A tryptophan in a loop of the target, a CbrC family protein from Enterobacterales, is the landmark of this binding site. Its broad ring is a meeting point for two loops of the starting nanobody, CDR2 and CDR3.

Target sequence: MSRFNYMSDNYLTTIFTEDSFTCDCCRKVSDLKYIGPQYSSVTNDAMLCTQCIQTGEAVESGLVSFFNEIDHECVDGNVSSEICYRTPGFFTWQDQEWATHCNDACEFHGDASAQDIIDADEKTIHTWMERYDQSRKDWESFMTGYAPGGDQGVYKFICKHCNAIVINWDFS

Starting nanobody: QLQLVESGGGLVQAGGSMRLSCAASGSTLSFILGWHRQAPGKQRELVAAIISERTKYDDSVKGRFTISRDNTKNTVYLQMNSLKVEDTAVYYCARGILGSWDFDYWGQGTQVTVSS

Predicted complex (target, then binder):
């Protein structure tokens, strides 16, 4: 079974469901249906198999977009292409900005837990402060009392090279 | 084409409760679902939204209204408690595009009237 290089296996269980269907992209029967975020100008709800997403055919054919954005200056072009064209989306309130670290895209792990915020180390907090031009006082103000499911989105990424936790963030 | 049909509106006394339903003709799992309202002489405003497991509420309804959905019925609900006269409006169900707040499909609306 092919995996997505930049998404955790645990998160993937939340955006695919066991269902028998005909893929709108390859027209083959599949047993694992994509239920994550998508946009299409040609259909209201494209039925997609994992392979058509992994190969990029779902995006390159013009059937869907997943809205992933990544800073092209922070990663190689092949990484940027994989994130934008061959990687599923994740649910956010605003933009789907992909975290980068160590000249690579980070692996997405879903919404941060309240414990992830409590356990955040100085490196994680400092990276967030620099990325969003915020102070340590702003972290304390915004992140104290955070829990997933509300109008504050906090998104957990892990660097594939040094295991640093990188926090992205938005509001509704 | 996706269709959204609201139901459950009507007349209710202040302090009462009401539940609105929005039936969708197709899957809503991949989208932002929202309830908007428009009172006479006012602009349409977002009341509540749900995406995946996340919810958002306008400050005027926090603690009183709850948005939810039943994916097996393709239905989105708005539970409205402790209703006030100022909640009187036409309530619309809408679907938004992911990563933006642009709502591209709208129901016809259901009237909610709260009497003192």

That tryptophan is the target's Trp93, with Phe91 nearby. The nanobody's CDR1 lies along another stretch of the target, from Ile35 to Asp45. Numbering runs sequentially along each chain and follows no antibody scheme. Each step mutates the template, meaning the best nanobody so far. All structures and binding changes here are computed, with nothing measured.

Does changing serine 30 to tyrosine in CDR1, along with glycine 99 to histidine in CDR3, help or hurt?

Prediction: It hurts. In the template, Ser30 hydrogen-bonds to the backbone of the target's Gly36, while Gly99 only grazes the target's Gln94 and Asp95. The variant cannot be placed reliably on the target, so its contacts offer no explanation. Both mutations are dropped.

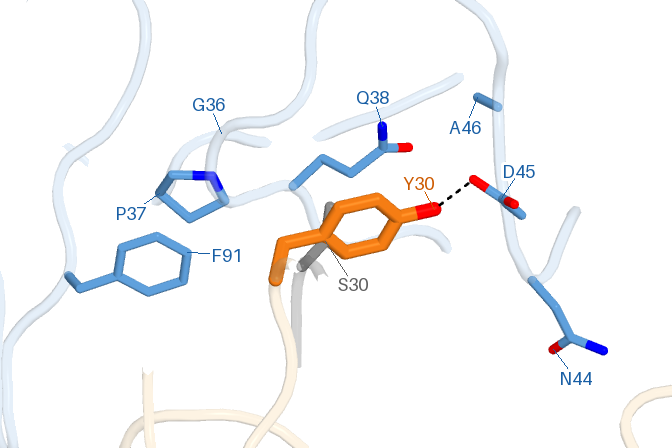
Serine 30 to tyrosine near the target's Gly36, Pro37 and Gln38, with the old side chain gray, the new one orange and target residues blue. Each close-up shows one of several predicted models, with close polar atoms joined by dashes; a bond that most other predictions lack is treated as absent in the text.

In which direction does serine 27 to arginine, in CDR1, push predicted binding?

Prediction: Nowhere; it stays about level. Ser27 hardly reaches the target's Asp45, whereas arginine forms a salt bridge with it, rests against Gln38 and hydrogen-bonds to the Gly36 backbone. The cost of pinning down a long, charged side chain may cancel those gains. The template stands.

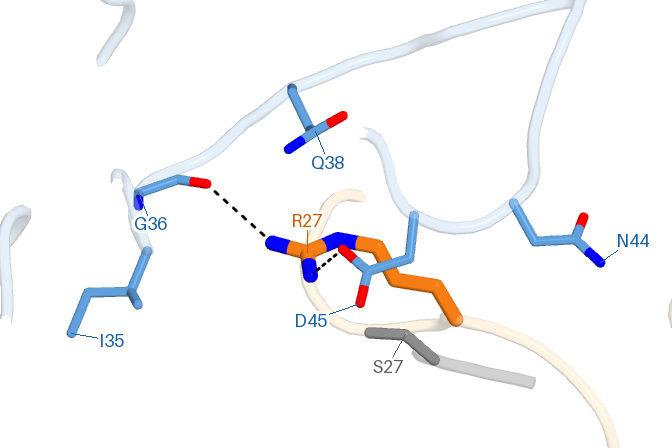
Serine 27 to arginine by the target's Gly36, Gln38 and Asp45, with the old nanobody overlaid on the new pose.

Does a variant with leucine 29 to valine in CDR1 and isoleucine 97 to valine in CDR3 outperform the template?

Prediction: Yes, it outperforms. Both side chains lose a carbon and stay hydrophobic. Val29 keeps leucine's contact with the target's Ile35, while Val97 stays against the target's Tyr39 but, in this pose, leaves Phe67. These contacts do not explain the gain or show which mutation matters. Both carry forward.

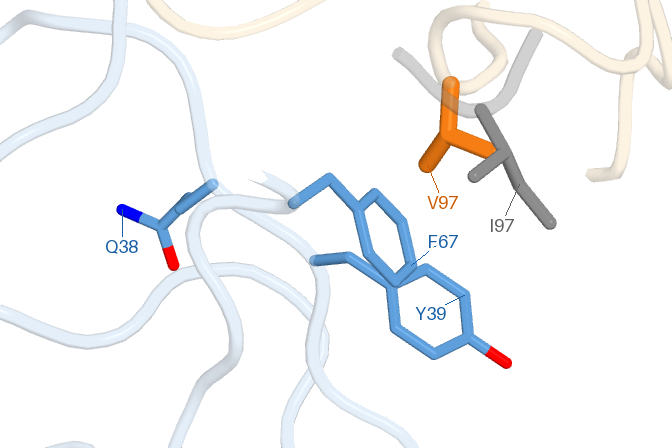
Isoleucine 97 to valine beside the target's Tyr39 and Phe67.

Should phenylalanine 31 to tyrosine, in CDR1, be considered a downgrade?

Prediction: No, an upgrade. Phe31 lies against the target's Gln38 and Asp45, polar residues to which its ring offers no hydrogen bond. Tyr31 stays against Asp45 and hydrogen-bonds both to it and to the backbone of the target's Asn44. The added hydroxyl probably makes the ring a better match for this patch, and it joins the template.

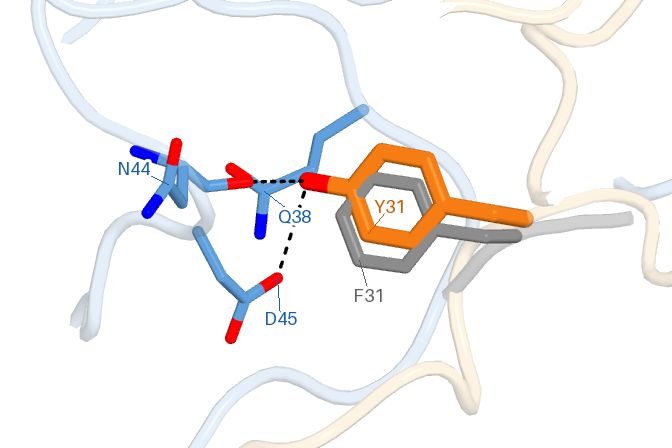
Phenylalanine 31 to tyrosine among the target's Gln38, Asn44 and Asp45.

Does leucine 98 to valine, in CDR3, help or hurt?

Prediction: It helps. Leu98 touches the target's Pro37, Thr92 and Gln96. Valine keeps the proline and trades the polar neighbors for Phe91, plausibly better company for a hydrophobic side chain. Val98 is kept.

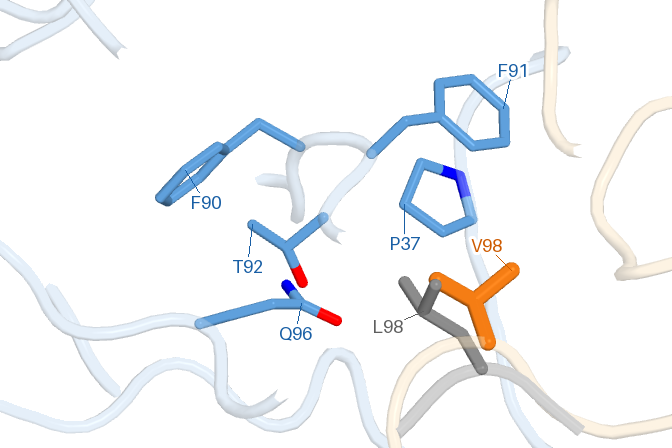
Leucine 98 to valine with the target's Pro37, Phe91, Thr92 and Gln96.

In which direction do serine 30 to tyrosine in CDR1 and glutamate 53 to aspartate in CDR2 push predicted binding?

Prediction: Steeply downward. Tyr30 reaches the target's Ile35 and Gln38 and hydrogen-bonds to Asp45, but gives up serine's bond to Gly36 and its contact with Pro37. Glu53 only skims the target's Gly149, while Asp53 sits near the target's Asp111, where like charges should repel. Either change could be costly, and neither is kept.

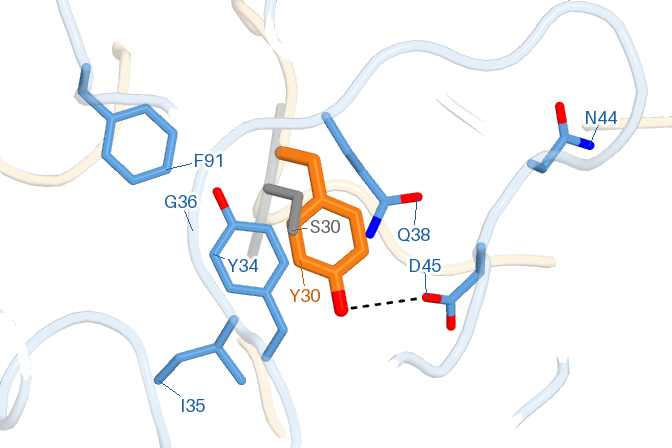
Serine 30 to tyrosine alongside the target's Ile35, Gly36, Gln38 and Asp45.

Does the variant with serine 52 to glycine, in CDR2, outperform the template?

Prediction: No, it underperforms. Ser52 rests on the target's Phe91, and glycine, having no side chain, nearly loses touch with that ring. It may also loosen the loop. New contacts elsewhere, including one between the nanobody's Ala49 and the target's Trp93, apparently fail to compensate. Ser52 stays.

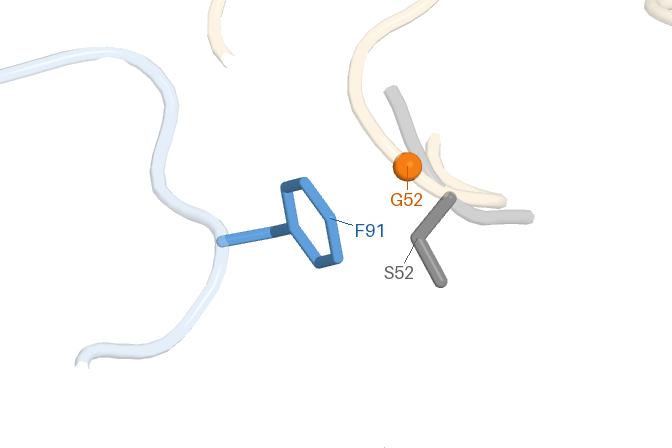
Serine 52 to glycine next to the target's Phe91.

Is lysine 56 to serine, in CDR2, a downgrade from the template?

Prediction: No, an upgrade. Lys56 lies against the target's Trp93 and Ser172 and hydrogen-bonds to the latter. Serine preserves that bond and the tryptophan contact while adding a hydrogen bond to the target's Asp151. A short hydroxyl side chain seems better placed here than a long, positive one, even beside an acid. Ser56 enters the template.

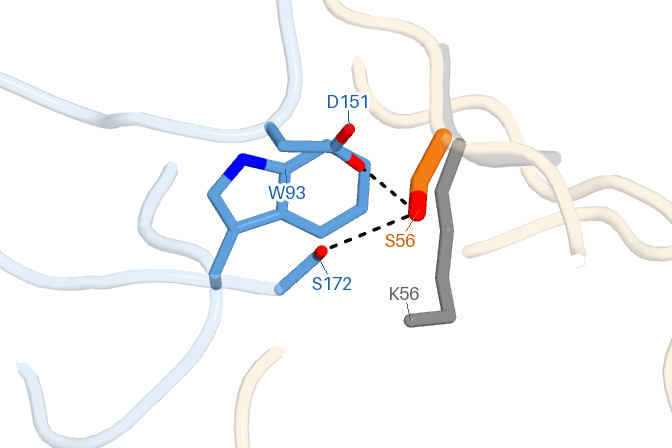
Lysine 56 to serine with the target's Trp93, Asp151 and Ser172.

Does serine 30 to leucine, in CDR1, help or hurt?

Prediction: It hurts badly. Leucine meets the target's Ile35 and Gln38 but has no hydroxyl to bond with Gly36. Its neighbors suffer too: Val29 loses the target's Ile35, and Tyr31 loses its contact with the target's Gln38 and its bond to Asp45. The extra bulk appears to unseat CDR1, and the mutation is discarded.

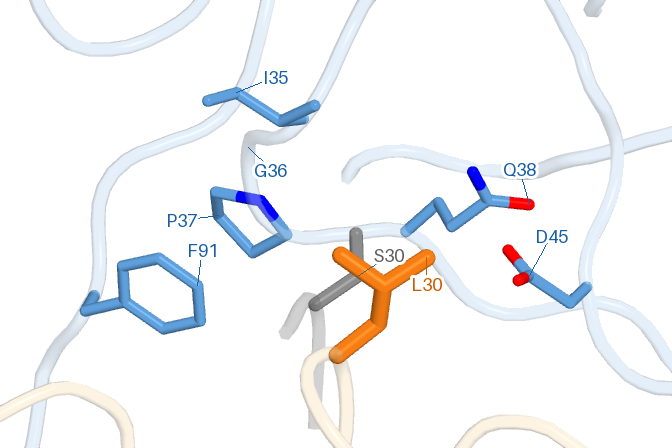
Serine 30 to leucine near the target's Ile35, Gly36, Pro37 and Gln38.

Which way do serine 52 to glycine and serine 56 to phenylalanine, both in CDR2, push predicted binding?

Prediction: Far downward. Gly52 again all but leaves the target's Phe91. Phe56 lies against the target's Trp93, Asp151 and Ser172 without serine's hydrogen bonds, and the nanobody's Tyr31 loses its bond to the target's Asp45. The drop exceeds that for glycine alone on an earlier template, suggesting that phenylalanine adds harm. The template is unchanged.

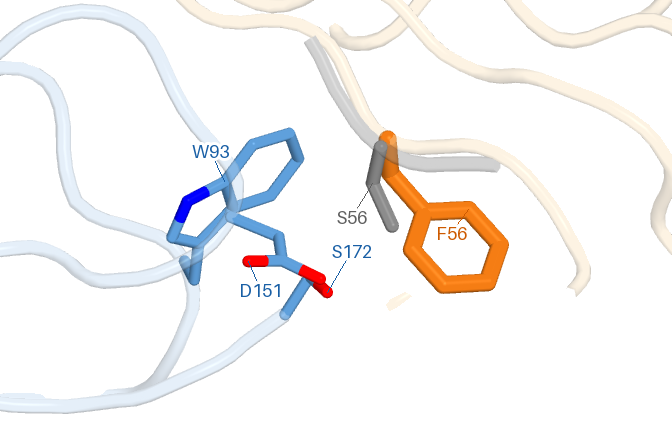
Serine 56 to phenylalanine beside the target's Trp93, Asp151 and Ser172.

Does the variant with serine 30 to tryptophan, in CDR1, outperform the template?

Prediction: No, it underperforms by a wide margin. The large ring touches the target's Gly36, Gln38 and Phe91, but serine's hydrogen bond is gone. The nanobody's Leu2 and Val29 also lose the target's Asn44 and Ile35, respectively. Added surface seems a poor substitute for a small, well-placed hydroxyl, so Ser30 remains.

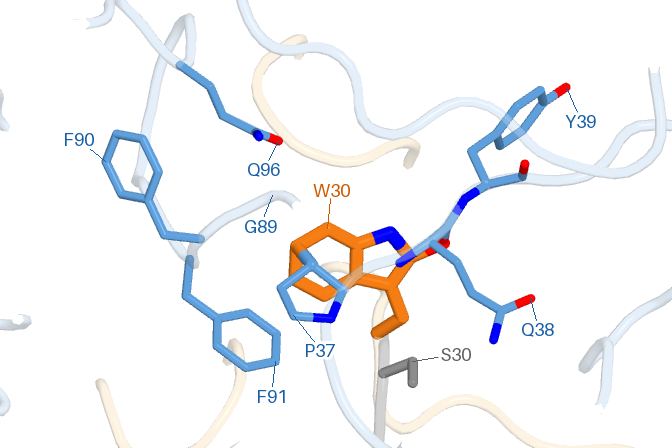
Serine 30 to tryptophan with the target's Pro37, Gln38 and Phe91.

Should reverting valine 29 to leucine, in CDR1, count as a downgrade?

Prediction: No, essentially a lateral move. Either side chain rests on the target's Ile35, and the template keeps valine. This hints that the earlier gain from mutating positions 29 and 97 together came mainly from Val97, although the surrounding residues have since changed.

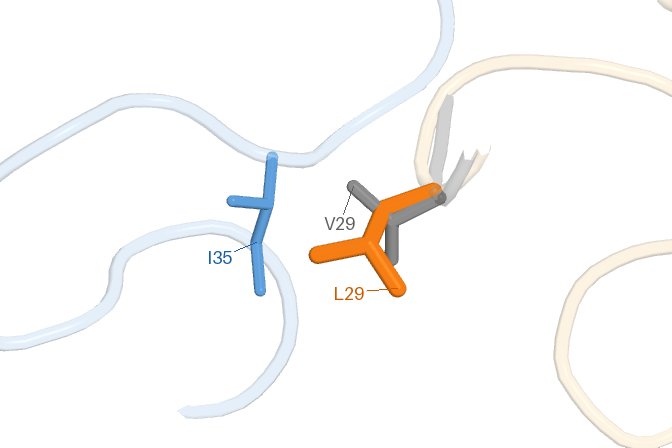
Valine 29 to leucine next to the target's Ile35.

Does pairing serine 27 to glutamate with serine 30 to leucine, both in CDR1, help or hurt?

Prediction: It hurts greatly. Glu27 comes against the target's Asp45, which serine scarcely reaches, putting acid beside acid. Leu30 trades the target's Gly36 and Pro37 for Gln38, and the nanobody's Val29 and Tyr31 again lose contacts. Leucine alone already causes a large drop, so glutamate's share is unclear. Neither carries forward.

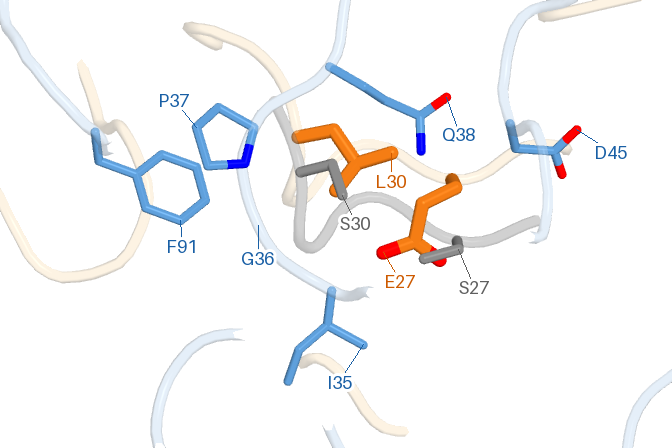
Serine 27 to glutamate and serine 30 to leucine near the target's Gly36, Gln38 and Asp45.

In which direction does serine 56 to tyrosine, in CDR2, move predicted binding?

Prediction: Downward. Tyrosine leans on the target's Trp93 and Ser172 but loses serine's hydrogen bonds to Asp151 and Ser172. It has a hydroxyl too, but the ring probably carries it too far out to do the same job. Ser56 stays.

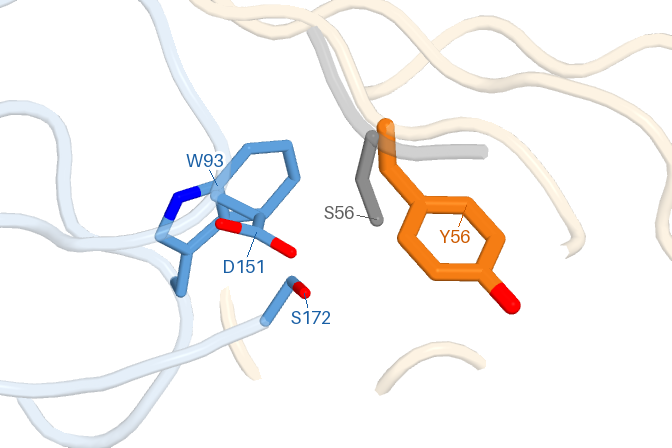
Serine 56 to tyrosine among the target's Trp93, Asp151 and Ser172.

Does the variant with arginine 54 to methionine, in CDR2, outperform the template?

Prediction: No, they perform alike. Arg54 forms a salt bridge with the target's Asp111, hydrogen-bonds to the Phe91 backbone and nestles among Phe91, Trp93, Gly149 and Tyr155. Methionine gives up the polar bonds and Tyr155, keeps the other packing and adds the target's Thr92. Filling this space may matter more than carrying a charge. The template retains arginine.

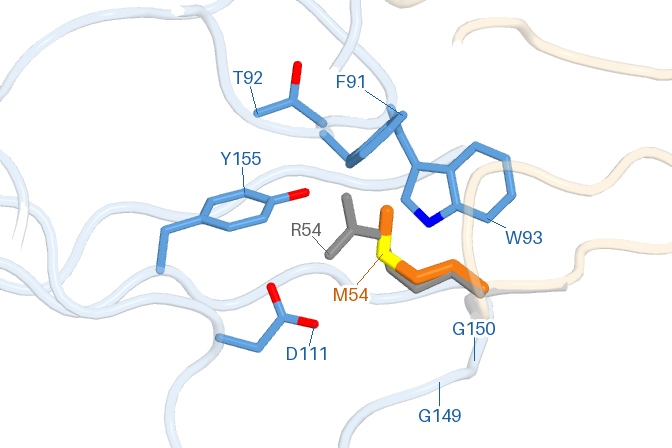
Arginine 54 to methionine with the target's Phe91, Trp93, Asp111, Gly149 and Tyr155.

The best design therefore carries leucine 29 to valine, phenylalanine 31 to tyrosine, lysine 56 to serine, isoleucine 97 to valine and leucine 98 to valine. It is predicted to bind far better than the starting nanobody, and its interface is modelled with confidence.

Final nanobody: QLQLVESGGGLVQAGGSMRLSCAASGSTVSYILGWHRQAPGKQRELVAAIISERTSYDDSVKGRFTISRDNTKNTVYLQMNSLKVEDTAVYYCARGVVGSWDFDYWGQGTQVTVSS

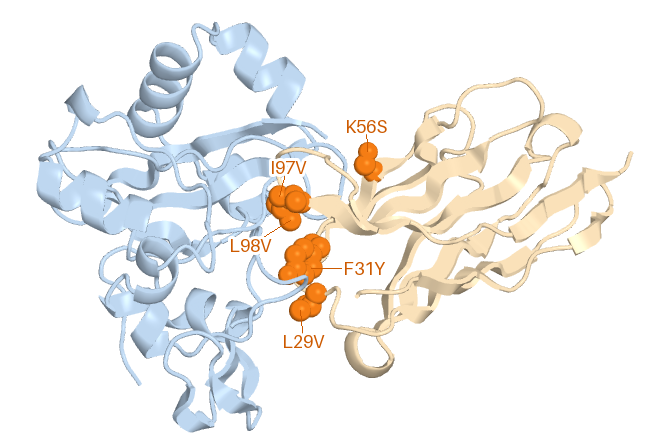
The final complex, with the target pale blue, the nanobody pale orange and side chains that differ from the start as orange spheres.

So what does this target want from a binder? In CDR1, the predictions favor serine at position 30, bonded to the backbone of the target's Gly36, and tyrosine at 31, bonded to the target's Asn44 and Asp45. Position 29 accepts valine or leucine, and arginine at 27 brings no clear benefit.

In CDR2, they favor serine over glycine at 52 against the target's Phe91, a long side chain such as arginine or methionine at 54, and serine at 56 to bond with the target's Asp151 and Ser172. In CDR3, they favor compact hydrophobic residues: valine at 98 against the target's Pro37 and Phe91, and probably valine at 97, which touches the target's Tyr39 and Phe67 in the final model. The nanobody's Ile51 and Trp101 also rest on the target's Trp93, though no step tests them.

The predictions argue against bulk at position 30 above all, against aromatic rings at 56 and, more tentatively, against bringing an acid close to the target's Asp111. Where a small serine already makes a hydrogen bond to this target, they favor leaving it in place.